A phenylalanine in a loop, ringed by antibody side chains, is the landmark of this site on the large ribosomal subunit protein mL53 from Oomycota. The binder is an antibody Fv, made of a heavy and a light variable domain.

The target sequence, which may be one domain of the protein: MAARDVIRFLKKAEISFSSFDSRATGACEFYRQLNATKTKKVNPKCEVVYNVAVHGKSDPLIKLTFINDKQEKYHVPGRDVRDIFNDIEYHCSQIESDLEAQGKSMD

The starting design: VH: EVQLVQSGAEVKKPGASVKVSCKASGYTFTDYPIHWVRQAPGQGLEWIGGHSPLLELTVYRRKFQGRVTMTADTSTSTVYMELSSLRSEDTAVYYCARQVYSEYFDVWGQGTLVTVSS VL: DVQVTQSPSSLSASVGDRVTITCRSSQSVQRDDVTNLLSWYLHKPGKAPQLLIYEASNRASGVPDRFSGSGSGTDFTLTISSLQPEDFATYYCMQYYNAPITFGQGTKVEIK

This is the structural model for those sequences.
């Protein structure tokens, strides 16, 4: 899934990493893709937050609140942005399946 | 032979800006943040901020927020620090330093004296 | 913000003396059981600062054995076991646990 697909399933994305952590390239790119103007237009209600974690040893962390209010945490030191999106896709697919089973669709 | 080489001394008047360069060599430039630290006459070391070329992110010490800008040019392996609205208390030697493992500063530039006087 | 305070502010010593400088942080700078995010630097007028000790106790490459660091949590010590003429300098501790990165106020070591 791309950032424009994923944001449809989210109420909030909180991305935390140290600005000086070389292991944070994936988390940083994930934030940039979700915070892009084109992506935010897909779901303007989704809050996308970068918590400036200047603690040099805290692991990069992505915390998501989905449209079904489920919360998931992804510890992503050294993870590539594509792998991060792949991990999130599982939960997005479950939400879509649950909506289809109720006769509903994504808005 | 990791080296950081800074631009030469500057003399400025109050209200002006100064831009100090720091050219890196001997390592993969984007893998290591560069920080700026200054020492005013008779004073200790003061951290100004840091820039990550890898993440394209910058953190400034609060007292400098709004007056300092740090940038990088990856094609020349150079980091810049620009300080605006200069005051006499900004007279100092300005150092760039390479950060290792998000931790300590292992290599420092030779320093750039910036003198602010009317 | 994490503040670090050095003691003493200055000292006078003779060549061959054992010199001890302390650094206290306003909160723990320890990440885990063994990693303390504190470093020590030597600074001489007209020269760039030089890294001596990182992670509280590890000597940087090329630093003589007479320099050692110890401590954990909030209390740290730099020891020079036998002061040499080239050790005249101001010594700084630096915490890098949290931004802003902060230095101690410095300890000036003078030879009698």
């Amino acid at each position: 899934m791309a950032a424009r697909d994923v944001i449809r399933f989210l109420k909030k994305a909180e991305i935390s990493f140290s600005s000086f952590d070389s292991r944070a390239t994936g988390a940083c790119e994930f934030y940039r893709q979700l915070n892009a103007t084109k992506t935010k237009k897909v779901n303007p209600k989704c809050e996308v937050v970068y918590n400036v974690a200047v603690h040099g040893k805290s692991d990069p962390l992505i915390k998501l609140t989905f449209i079904n209010d489920k919360q998931e945490k992804y510890h992503v030191p050294g993870r590539d942005v594509r792998d991060i999106f792949n991990d999130i896709e599982y939960h997005c697919s479950q939400i879509e399946s649950d909506l289809e089973a109720q006769g509903k669709s994504m808005d | 032979e990791v080296q950081l080489v800074q631009s030469g001394a500057e003399v400025k008047k109050p209200g002006a800006s100064v831009k100090v360069s720091c050219k890196a060599s001997g390592y993969t430039f984007t893998d290591y943040p560069i920080h700026w630290v200054r020492q005013a006459p008779g004073q200790g070391l003061e951290w100004i901020g840091g820039h990550s070329p890898l993440l394209e992110l910058t953190v400034y010490r609060r007292k400098f927020q709004g007056r300092v800008t740090m940038t990088a040019d990856t094609s020349t392996s150079t980091v810049y620090m620009e300080l605006s609205s200069l005051r006499s208390e900004d007279t100092a030697v300005y150092y760039c330093a390479r950060q290792v493992y998000s931790e300590y500063f292992d290599v420092w530039g030779q320093g750039t004296l910036v003198t602010v006087s009317s | 913000d994490v503040q670090v305070t050095q003691s003493p502010s200055s000292l006078s010593a003779s060549v061959g003396d054992r010199v001890t400088i302390t650094c206290r942080s306003s909160q723990s700078v320890q990440r885990d059981d063994v990693t303390n995010l504190l470093s020590w630097y030597l600074h001489k007028p007209g020269k760039a600062p030089q890294l001596l000790i990182y992670e509280a106790s590890n000597r940087a490459s090329g630093v003589p054995d007479r320099f050692s660091g110890s401590g954990s949590g909030t209390d740290f010590t730099l020891t020079i076991s036998s002061l040499q003429p080239e050790d005249f300098a101001t010594y700084y501790c630096m915490q890098y646990y949290n931004a802003p990165i902060t230095f101690g106020q410095g300890t000036k070591v003078e030879i009698k």

Numbering runs sequentially along each chain rather than following an antibody scheme, and binder residues are marked heavy or light. All structures and binding effects here come from computation, not measurement.

That phenylalanine is target Phe20, surrounded at the start by heavy Pro33, His35, Val59 and Gln99. On one side, CDR-H2 covers a strand and helix that include target Phe17 and Cys28. On the other, CDR-H3 and the light chain meet the target loop carrying His55 and Lys57.

## Trial 1: Heavy 102 and light 97

Q: What happens when heavy Ser102Met in CDR-H3 is paired with light Tyr97Lys in CDR-L3?

A: Predicted affinity is higher, and both substitutions are kept. Methionine gives up serine's hydrogen bond to the target Phe20 backbone but lies against target Phe20, Asp21, Gly56 and Lys57. Lysine loses tyrosine's hydrogen bond to target His55 and only grazes that residue. This trial alone cannot say which change helps.

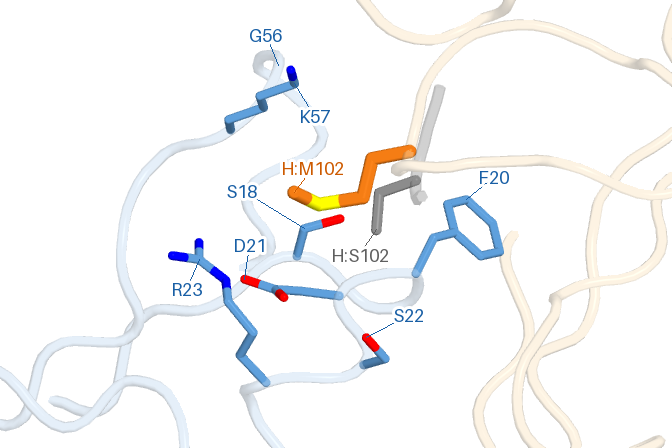
Heavy Ser102Met near target Phe20, Asp21, Gly56 and Lys57, with the old side chain gray, the new one orange and target residues blue. The close-ups each come from a single predicted structure, whose polar contacts are dashed; some don't hold up in repeat predictions, and the text doesn't count them.

## Trial 2: Heavy 56 and light 31

Q: How does the design fare with heavy Glu56Asp in CDR-H2 and light Arg31Tyr in CDR-L1?

A: The pair is predicted to be advantageous and joins the best design so far. Arginine held a positive charge close to target Lys57. Tyrosine removes that charge, rests against target His55 and Lys57, and hydrogen bonds to target Ser58 and the Lys57 backbone. Heavy 56 keeps its backbone hydrogen bond with target Arg32, so tyrosine is the likelier contributor, though it is not tested alone.

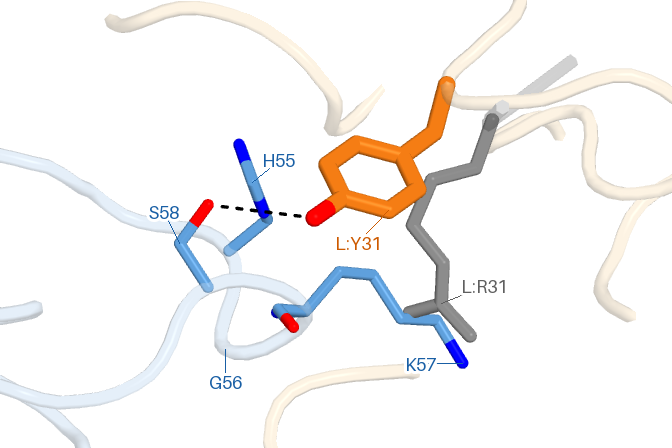
Light Arg31Tyr beside target His55, Gly56, Lys57 and Ser58.

## Trial 3: Heavy 50

Q: What does heavy Gly50Met do in CDR-H2?

A: Predicted affinity is much lower, so glycine stays. Glycine sits just within reach of target Phe20, whereas methionine brushes target Ser19 in a shifted pose. Heavy His35 loses target Phe20, and heavy Leu54 and Leu55 lose target Thr25. There is probably too little room here for a long side chain.

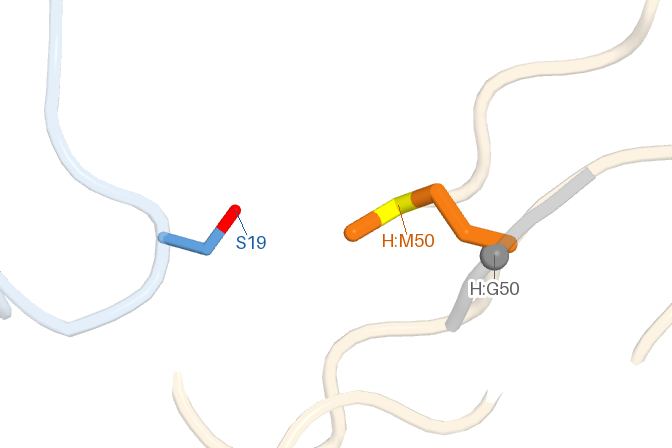
Heavy Gly50Met near target Ser19, with the old binder laid onto the new pose.

## Trial 4: Heavy 57 and light 96

Q: What follows from heavy Leu57Asp in CDR-H2 with light Tyr96Phe in CDR-L3?

A: The combination is predicted to be very damaging and is dropped. Leucine covered target Phe17, Ser19, Cys28 and Tyr50. Aspartate reaches only Ser19, with a hydrogen bond, and the pose moves. A short, charged side chain seems a poor match for this largely nonpolar patch. Light 96 also loses its faint contact with target Val54 and His55, which may contribute.

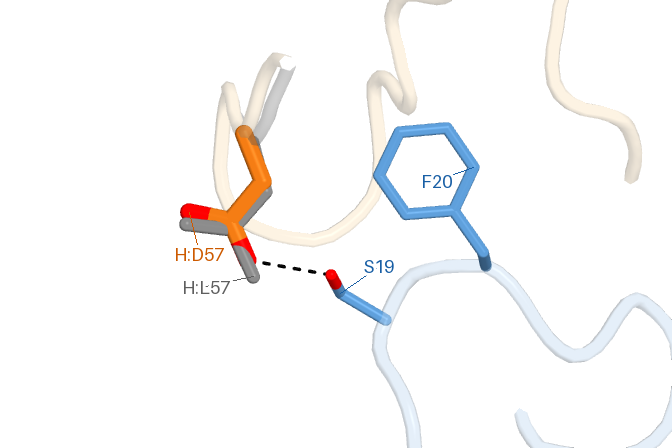
Heavy Leu57Asp by target Ser19 and Phe20, with the old binder laid onto the new pose.

## Trial 5: Heavy 56 and 57

Q: How about the neighbouring substitutions heavy Asp56Gln and Leu57His?

A: This variant has far lower predicted affinity and is set aside. The contacts do little to explain it. Glutamine keeps the backbone hydrogen bond with target Arg32, and histidine keeps leucine's partners while adding a hydrogen bond to target Ser19, though light Ala99 loses target Val54. Burying a polar ring, or removing a negative charge near Arg32, could be costly.

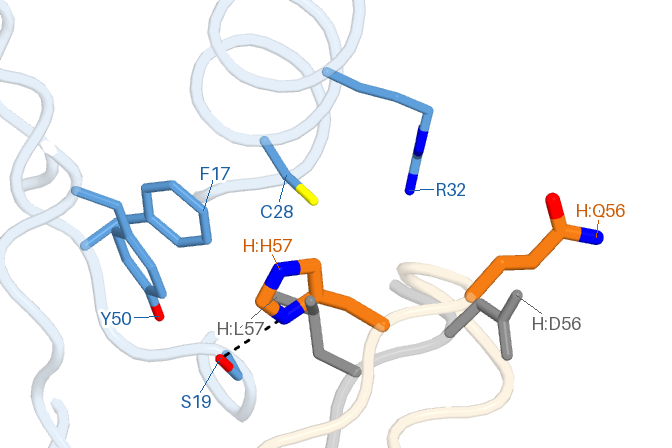
Heavy Leu57His and Asp56Gln with target Phe17, Ser19, Cys28, Arg32 and Tyr50.

## Trial 6: Heavy 55

Q: What is the effect of heavy Leu55Gln in CDR-H2?

A: It is predicted to be severely damaging, and leucine is retained. Leucine nestles among target Phe17, Ser19, Ala24, Thr25 and Cys28, with a backbone hydrogen bond to target Arg32. The glutamine variant cannot be placed reliably, so its contacts are unknown. Since the two side chains are similar in size, polarity is the likely problem.

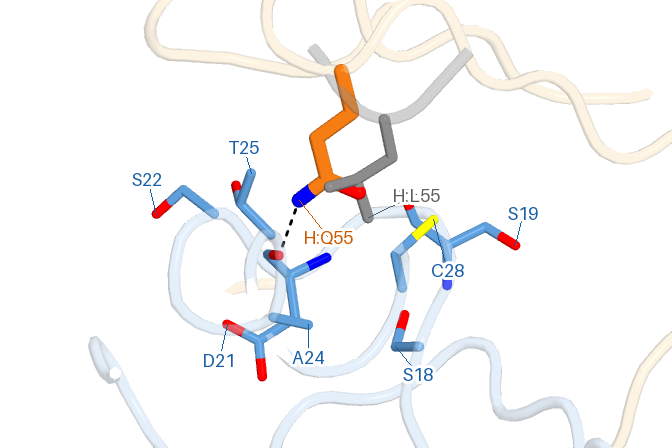
Heavy Leu55Gln among target Ser19, Ala24, Thr25 and Cys28.

## Trial 7: Heavy 52 and 57

Q: What comes of heavy Ser52Asn and Leu57Arg, both in CDR-H2?

A: Predicted affinity is much lower, and neither is kept. No dependable pose emerges. Serine lay at the edge of target Ser19 and Phe20, where asparagine might crowd the loop, while arginine would bring charge to the patch around target Phe17. Either could be responsible.

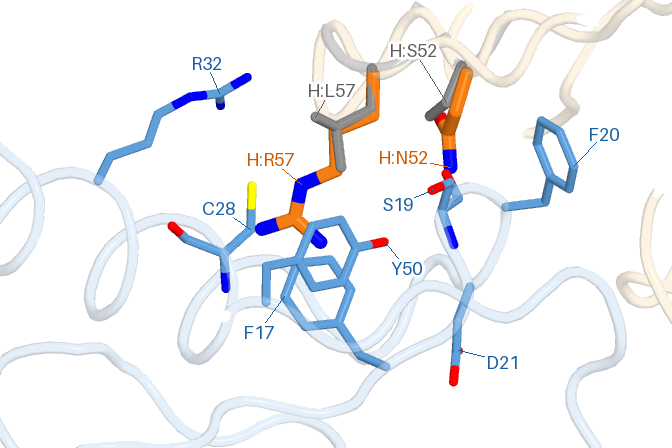
Heavy Leu57Arg and Ser52Asn laid onto the earlier pose, near target Phe17, Ser19, Phe20, Cys28 and Tyr50.

## Trial 8: Light 55

Q: How does light Glu55Leu in CDR-L2 compare with the best design so far?

A: Its predicted affinity is lower, so glutamate remains. Glutamate forms a salt bridge with target Lys57, while leucine finds no lasting partner. Other contacts rearrange, with heavy Leu57 losing target Cys28 and Tyr50, but the simplest reading is that Lys57 favors a negative charge here.

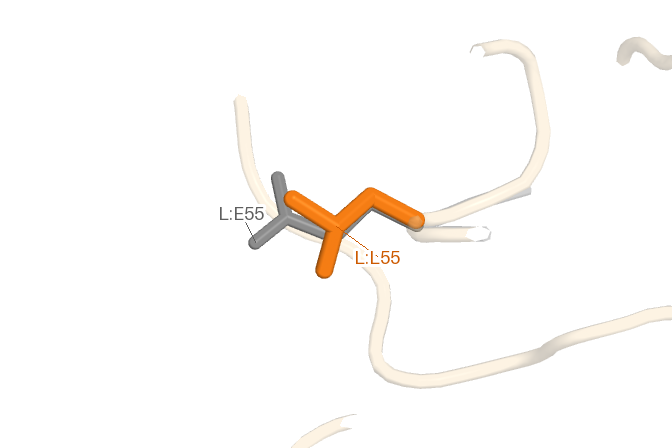
Light Glu55Leu, with the old binder laid onto the new pose and no target residue close enough to draw.

## Trial 9: Heavy 52 and 55

Q: Where do heavy Ser52Arg and Leu55Tyr take the design?

A: Together they are predicted to be highly damaging and are discarded. The binding geometry is too uncertain to read. Both side chains grow, so arginine may crowd target Ser19 and Phe20, and tyrosine may not fit leucine's place against the target helix.

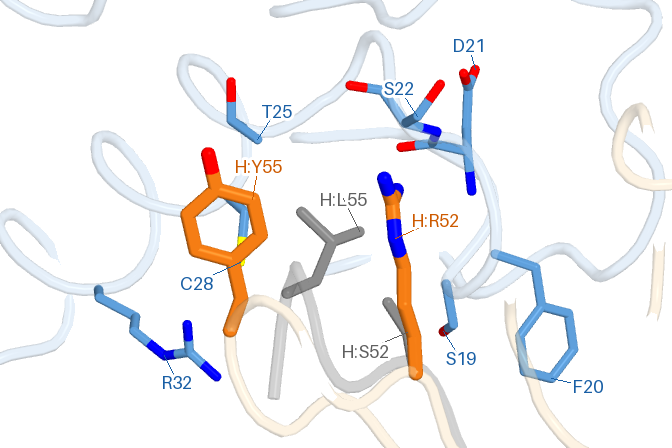
Heavy Leu55Tyr and Ser52Arg laid onto the earlier pose, near target Ser19, Phe20, Thr25 and Cys28.

## Trial 10: Heavy 103 and light 99

Q: What results from heavy Glu103Tyr in CDR-H3 plus light Ala99Met in CDR-L3?

A: Predicted affinity is far lower, and the pair is not carried forward. Glutamate made a salt bridge with target Lys57, and alanine touched target Val54. In a shifted pose, both replacements meet target Phe20, and tyrosine hydrogen bonds to target Ser18. Heavy Met102 loses target Phe20 and Asp21, and heavy Asp56 loses its bond to target Arg32. The new contacts apparently cannot repay those losses.

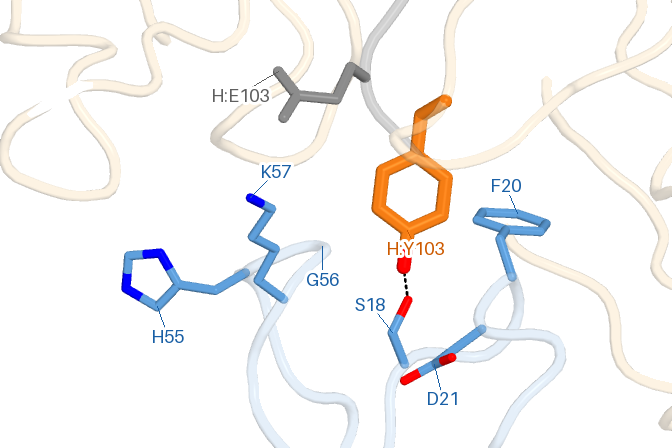
Heavy Glu103Tyr with target Ser18, Phe20 and Lys57.

## Trial 11: Heavy 33

Q: What does heavy Pro33Val change in CDR-H1?

A: Valine gives lower predicted affinity, so proline stays. Both residues lie against target Phe20, and heavy Val59 even gains target Val54, so the contacts do not account for the result. Proline's rigid ring may hold the loop in a more suitable shape.

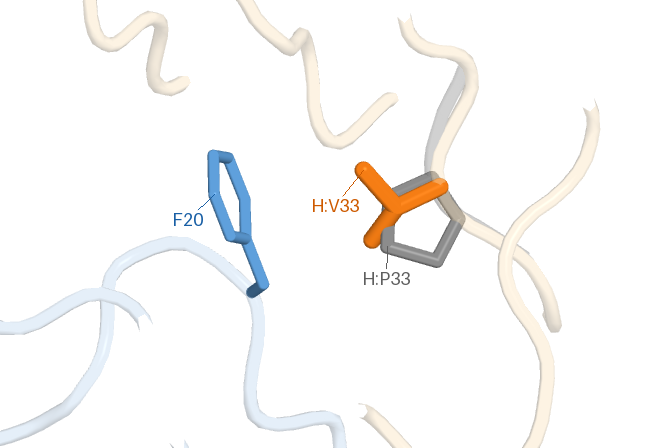
Heavy Pro33Val next to target Phe20.

## Trial 12: Heavy 52 and 55 again

Q: How do heavy Ser52Tyr and Leu55Glu perform together?

A: They are predicted to be very damaging, and both are rejected. The complex has no reliable pose to inspect. Glutamate would put a charge in leucine's mostly nonpolar niche by target Phe17 and Cys28, and tyrosine would add bulk beside target Phe20. Their effects cannot be separated.

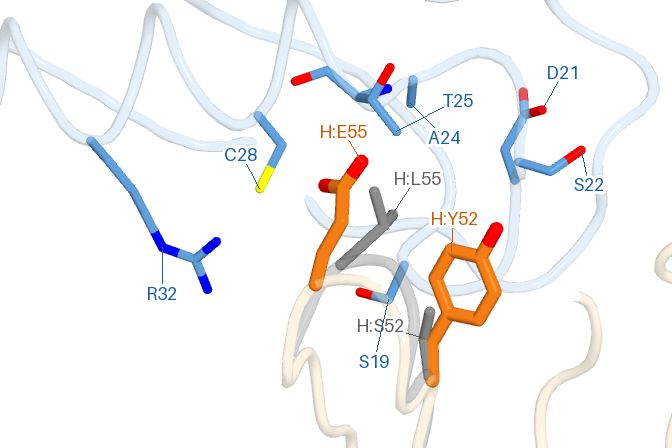
Heavy Leu55Glu and Ser52Tyr laid onto the earlier pose, near target Ser19, Ala24, Thr25 and Cys28.

## Trial 13: Heavy 33 again

Q: And what of heavy Pro33Asp?

A: Predicted affinity is much lower, leaving proline in place. Unlike the valine variant, this one cannot be positioned with confidence. Aspartate gives up proline's rigidity and also brings charge toward the ring of target Phe20, which plausibly explains the larger penalty.

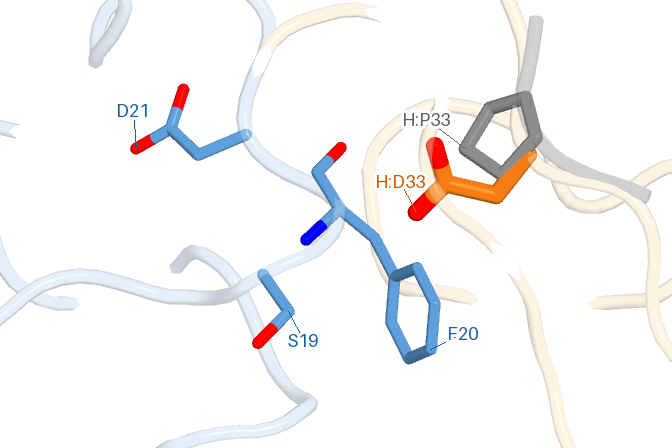
Heavy Pro33Asp laid onto the earlier pose, beside target Ser19, Phe20 and Asp21.

## Trial 14: Heavy 54 and light 31

Q: What happens with heavy Leu54Pro in CDR-H2 and light Tyr31His?

A: The pair is predicted to be strongly damaging and is dropped. Proline keeps target Ser22 but loses Thr25. Nearby, heavy Leu55 loses target Cys28 and heavy Asp56 its bond to target Arg32, suggesting a distorted loop. Histidine still touches target Lys57 but lacks tyrosine's hydrogen bonds and its contact with target His55. Both changes may contribute.

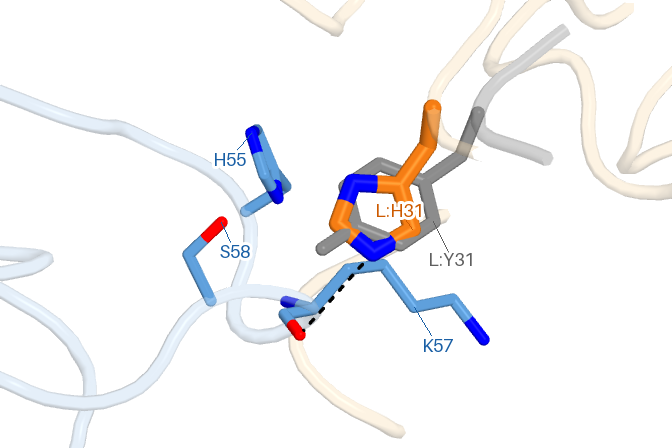
Light Tyr31His beside target His55, Lys57 and Ser58.

## Trial 15: Heavy 102

Q: What does heavy Met102Ser, a return to the starting residue, do?

A: Predicted affinity is higher, making this the best design so far. Methionine lay against target Phe20, Asp21 and Gly56. Serine restores the hydrogen bond to the Phe20 backbone and touches target Phe20 and His55, although light Tyr31 loses its bond to the target Lys57 backbone. A small hydrogen bonding group seems to suit this spot. The gain in trial 1 may therefore have come from light Tyr97Lys, though the surrounding design has since changed.

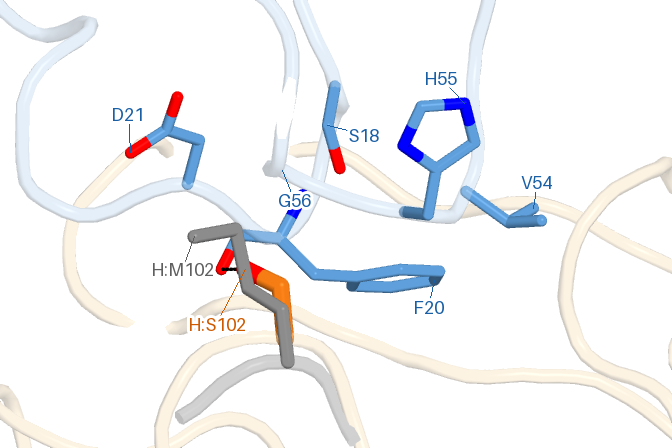
Heavy Met102Ser with target Phe20, Asp21, His55 and Gly56.

## Trial 16: Heavy 55 and light 31

Q: How does the design respond to heavy Leu55Ile and light Tyr31Gln?

A: Its predicted affinity is far lower, and neither substitution is kept. Without a trustworthy pose, the reasons are tentative. Isoleucine is nonpolar but branches closer to the backbone, which may spoil the fit against the target helix. Glutamine lacks the ring that rested on target His55 and Lys57.

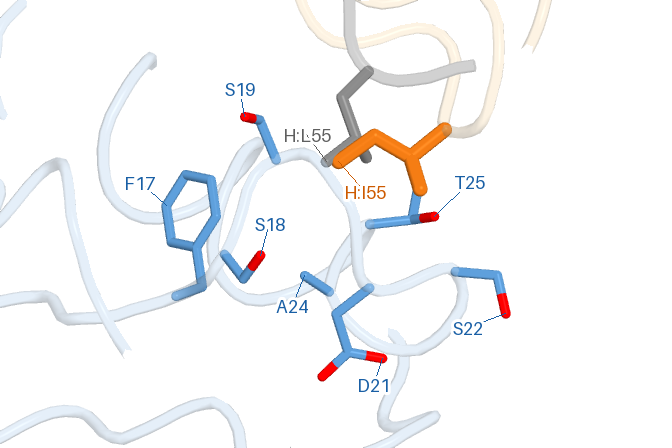
Heavy Leu55Ile among target Phe17, Ser19, Ala24 and Thr25.

## Trial 17: Heavy 59 and 103

Q: What is the outcome of heavy Val59Ala in CDR-H2 with heavy Glu103Val?

A: The two are predicted to be very damaging, so the best design so far stands. Alanine still reaches target Phe20, but valine trades the salt bridge with target Lys57 for glancing contact with target Val54 and His55. Heavy Ser102 also loses its hydrogen bond, and heavy Leu55 loses target Phe17. The missing charge is a plausible cause, but is not isolated.

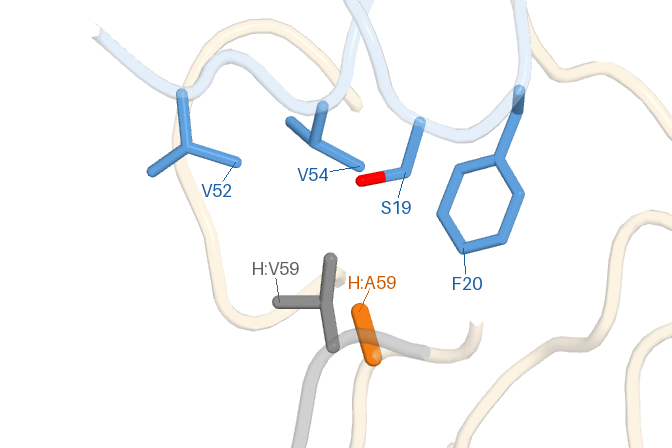
Heavy Val59Ala near target Ser19, Phe20, Val52 and Val54.

## What this target wants

The overall best is the design from trial 15, which differs from the start by heavy Glu56Asp, light Arg31Tyr and light Tyr97Lys. Its predicted affinity is much higher than the start's, and its interface is modelled with confidence.

The final design: VH: EVQLVQSGAEVKKPGASVKVSCKASGYTFTDYPIHWVRQAPGQGLEWIGGHSPLLDLTVYRRKFQGRVTMTADTSTSTVYMELSSLRSEDTAVYYCARQVYSEYFDVWGQGTLVTVSS VL: DVQVTQSPSSLSASVGDRVTITCRSSQSVQYDDVTNLLSWYLHKPGKAPQLLIYEASNRASGVPDRFSGSGSGTDFTLTISSLQPEDFATYYCMQYKNAPITFGQGTKVEIK

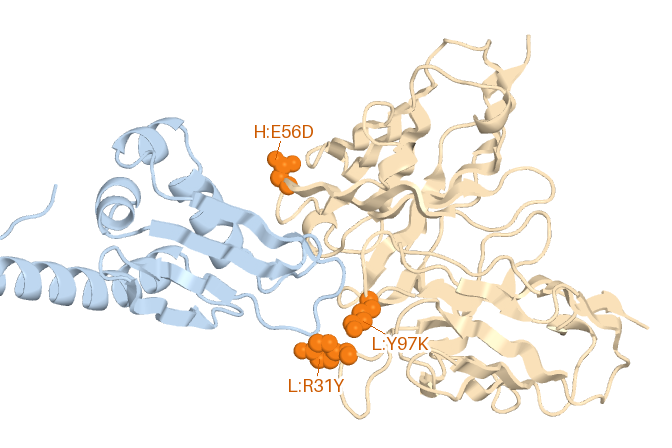
The final complex, with the target pale blue, the binder pale orange and the side chains that differ from the start as orange spheres.

Around target Phe20, the predictions favor a close enclosure of heavy Pro33, His35 and Val59, with heavy Ser102 bonding to the target backbone. Heavy 50 does better as glycine than methionine. Heavy Ser52 may also need to stay small, though it is never changed alone.

Along the target strand and helix, they favor nonpolar leucines at heavy 54, 55 and 57, with the clearest evidence at 55. Heavy Asp56 adds a backbone hydrogen bond with target Arg32.

At target Lys57, they favor negative charges from light Glu55 and probably heavy Glu103, beside an aromatic, hydrogen bonding tyrosine at light 31. Light Leu37 and Ala99 supply nonpolar contact with the same target loop.

The predictions argue against polar or charged replacements for the CDR-H2 leucines, added bulk or charge around target Phe20, and removing the acidic partners of target Lys57.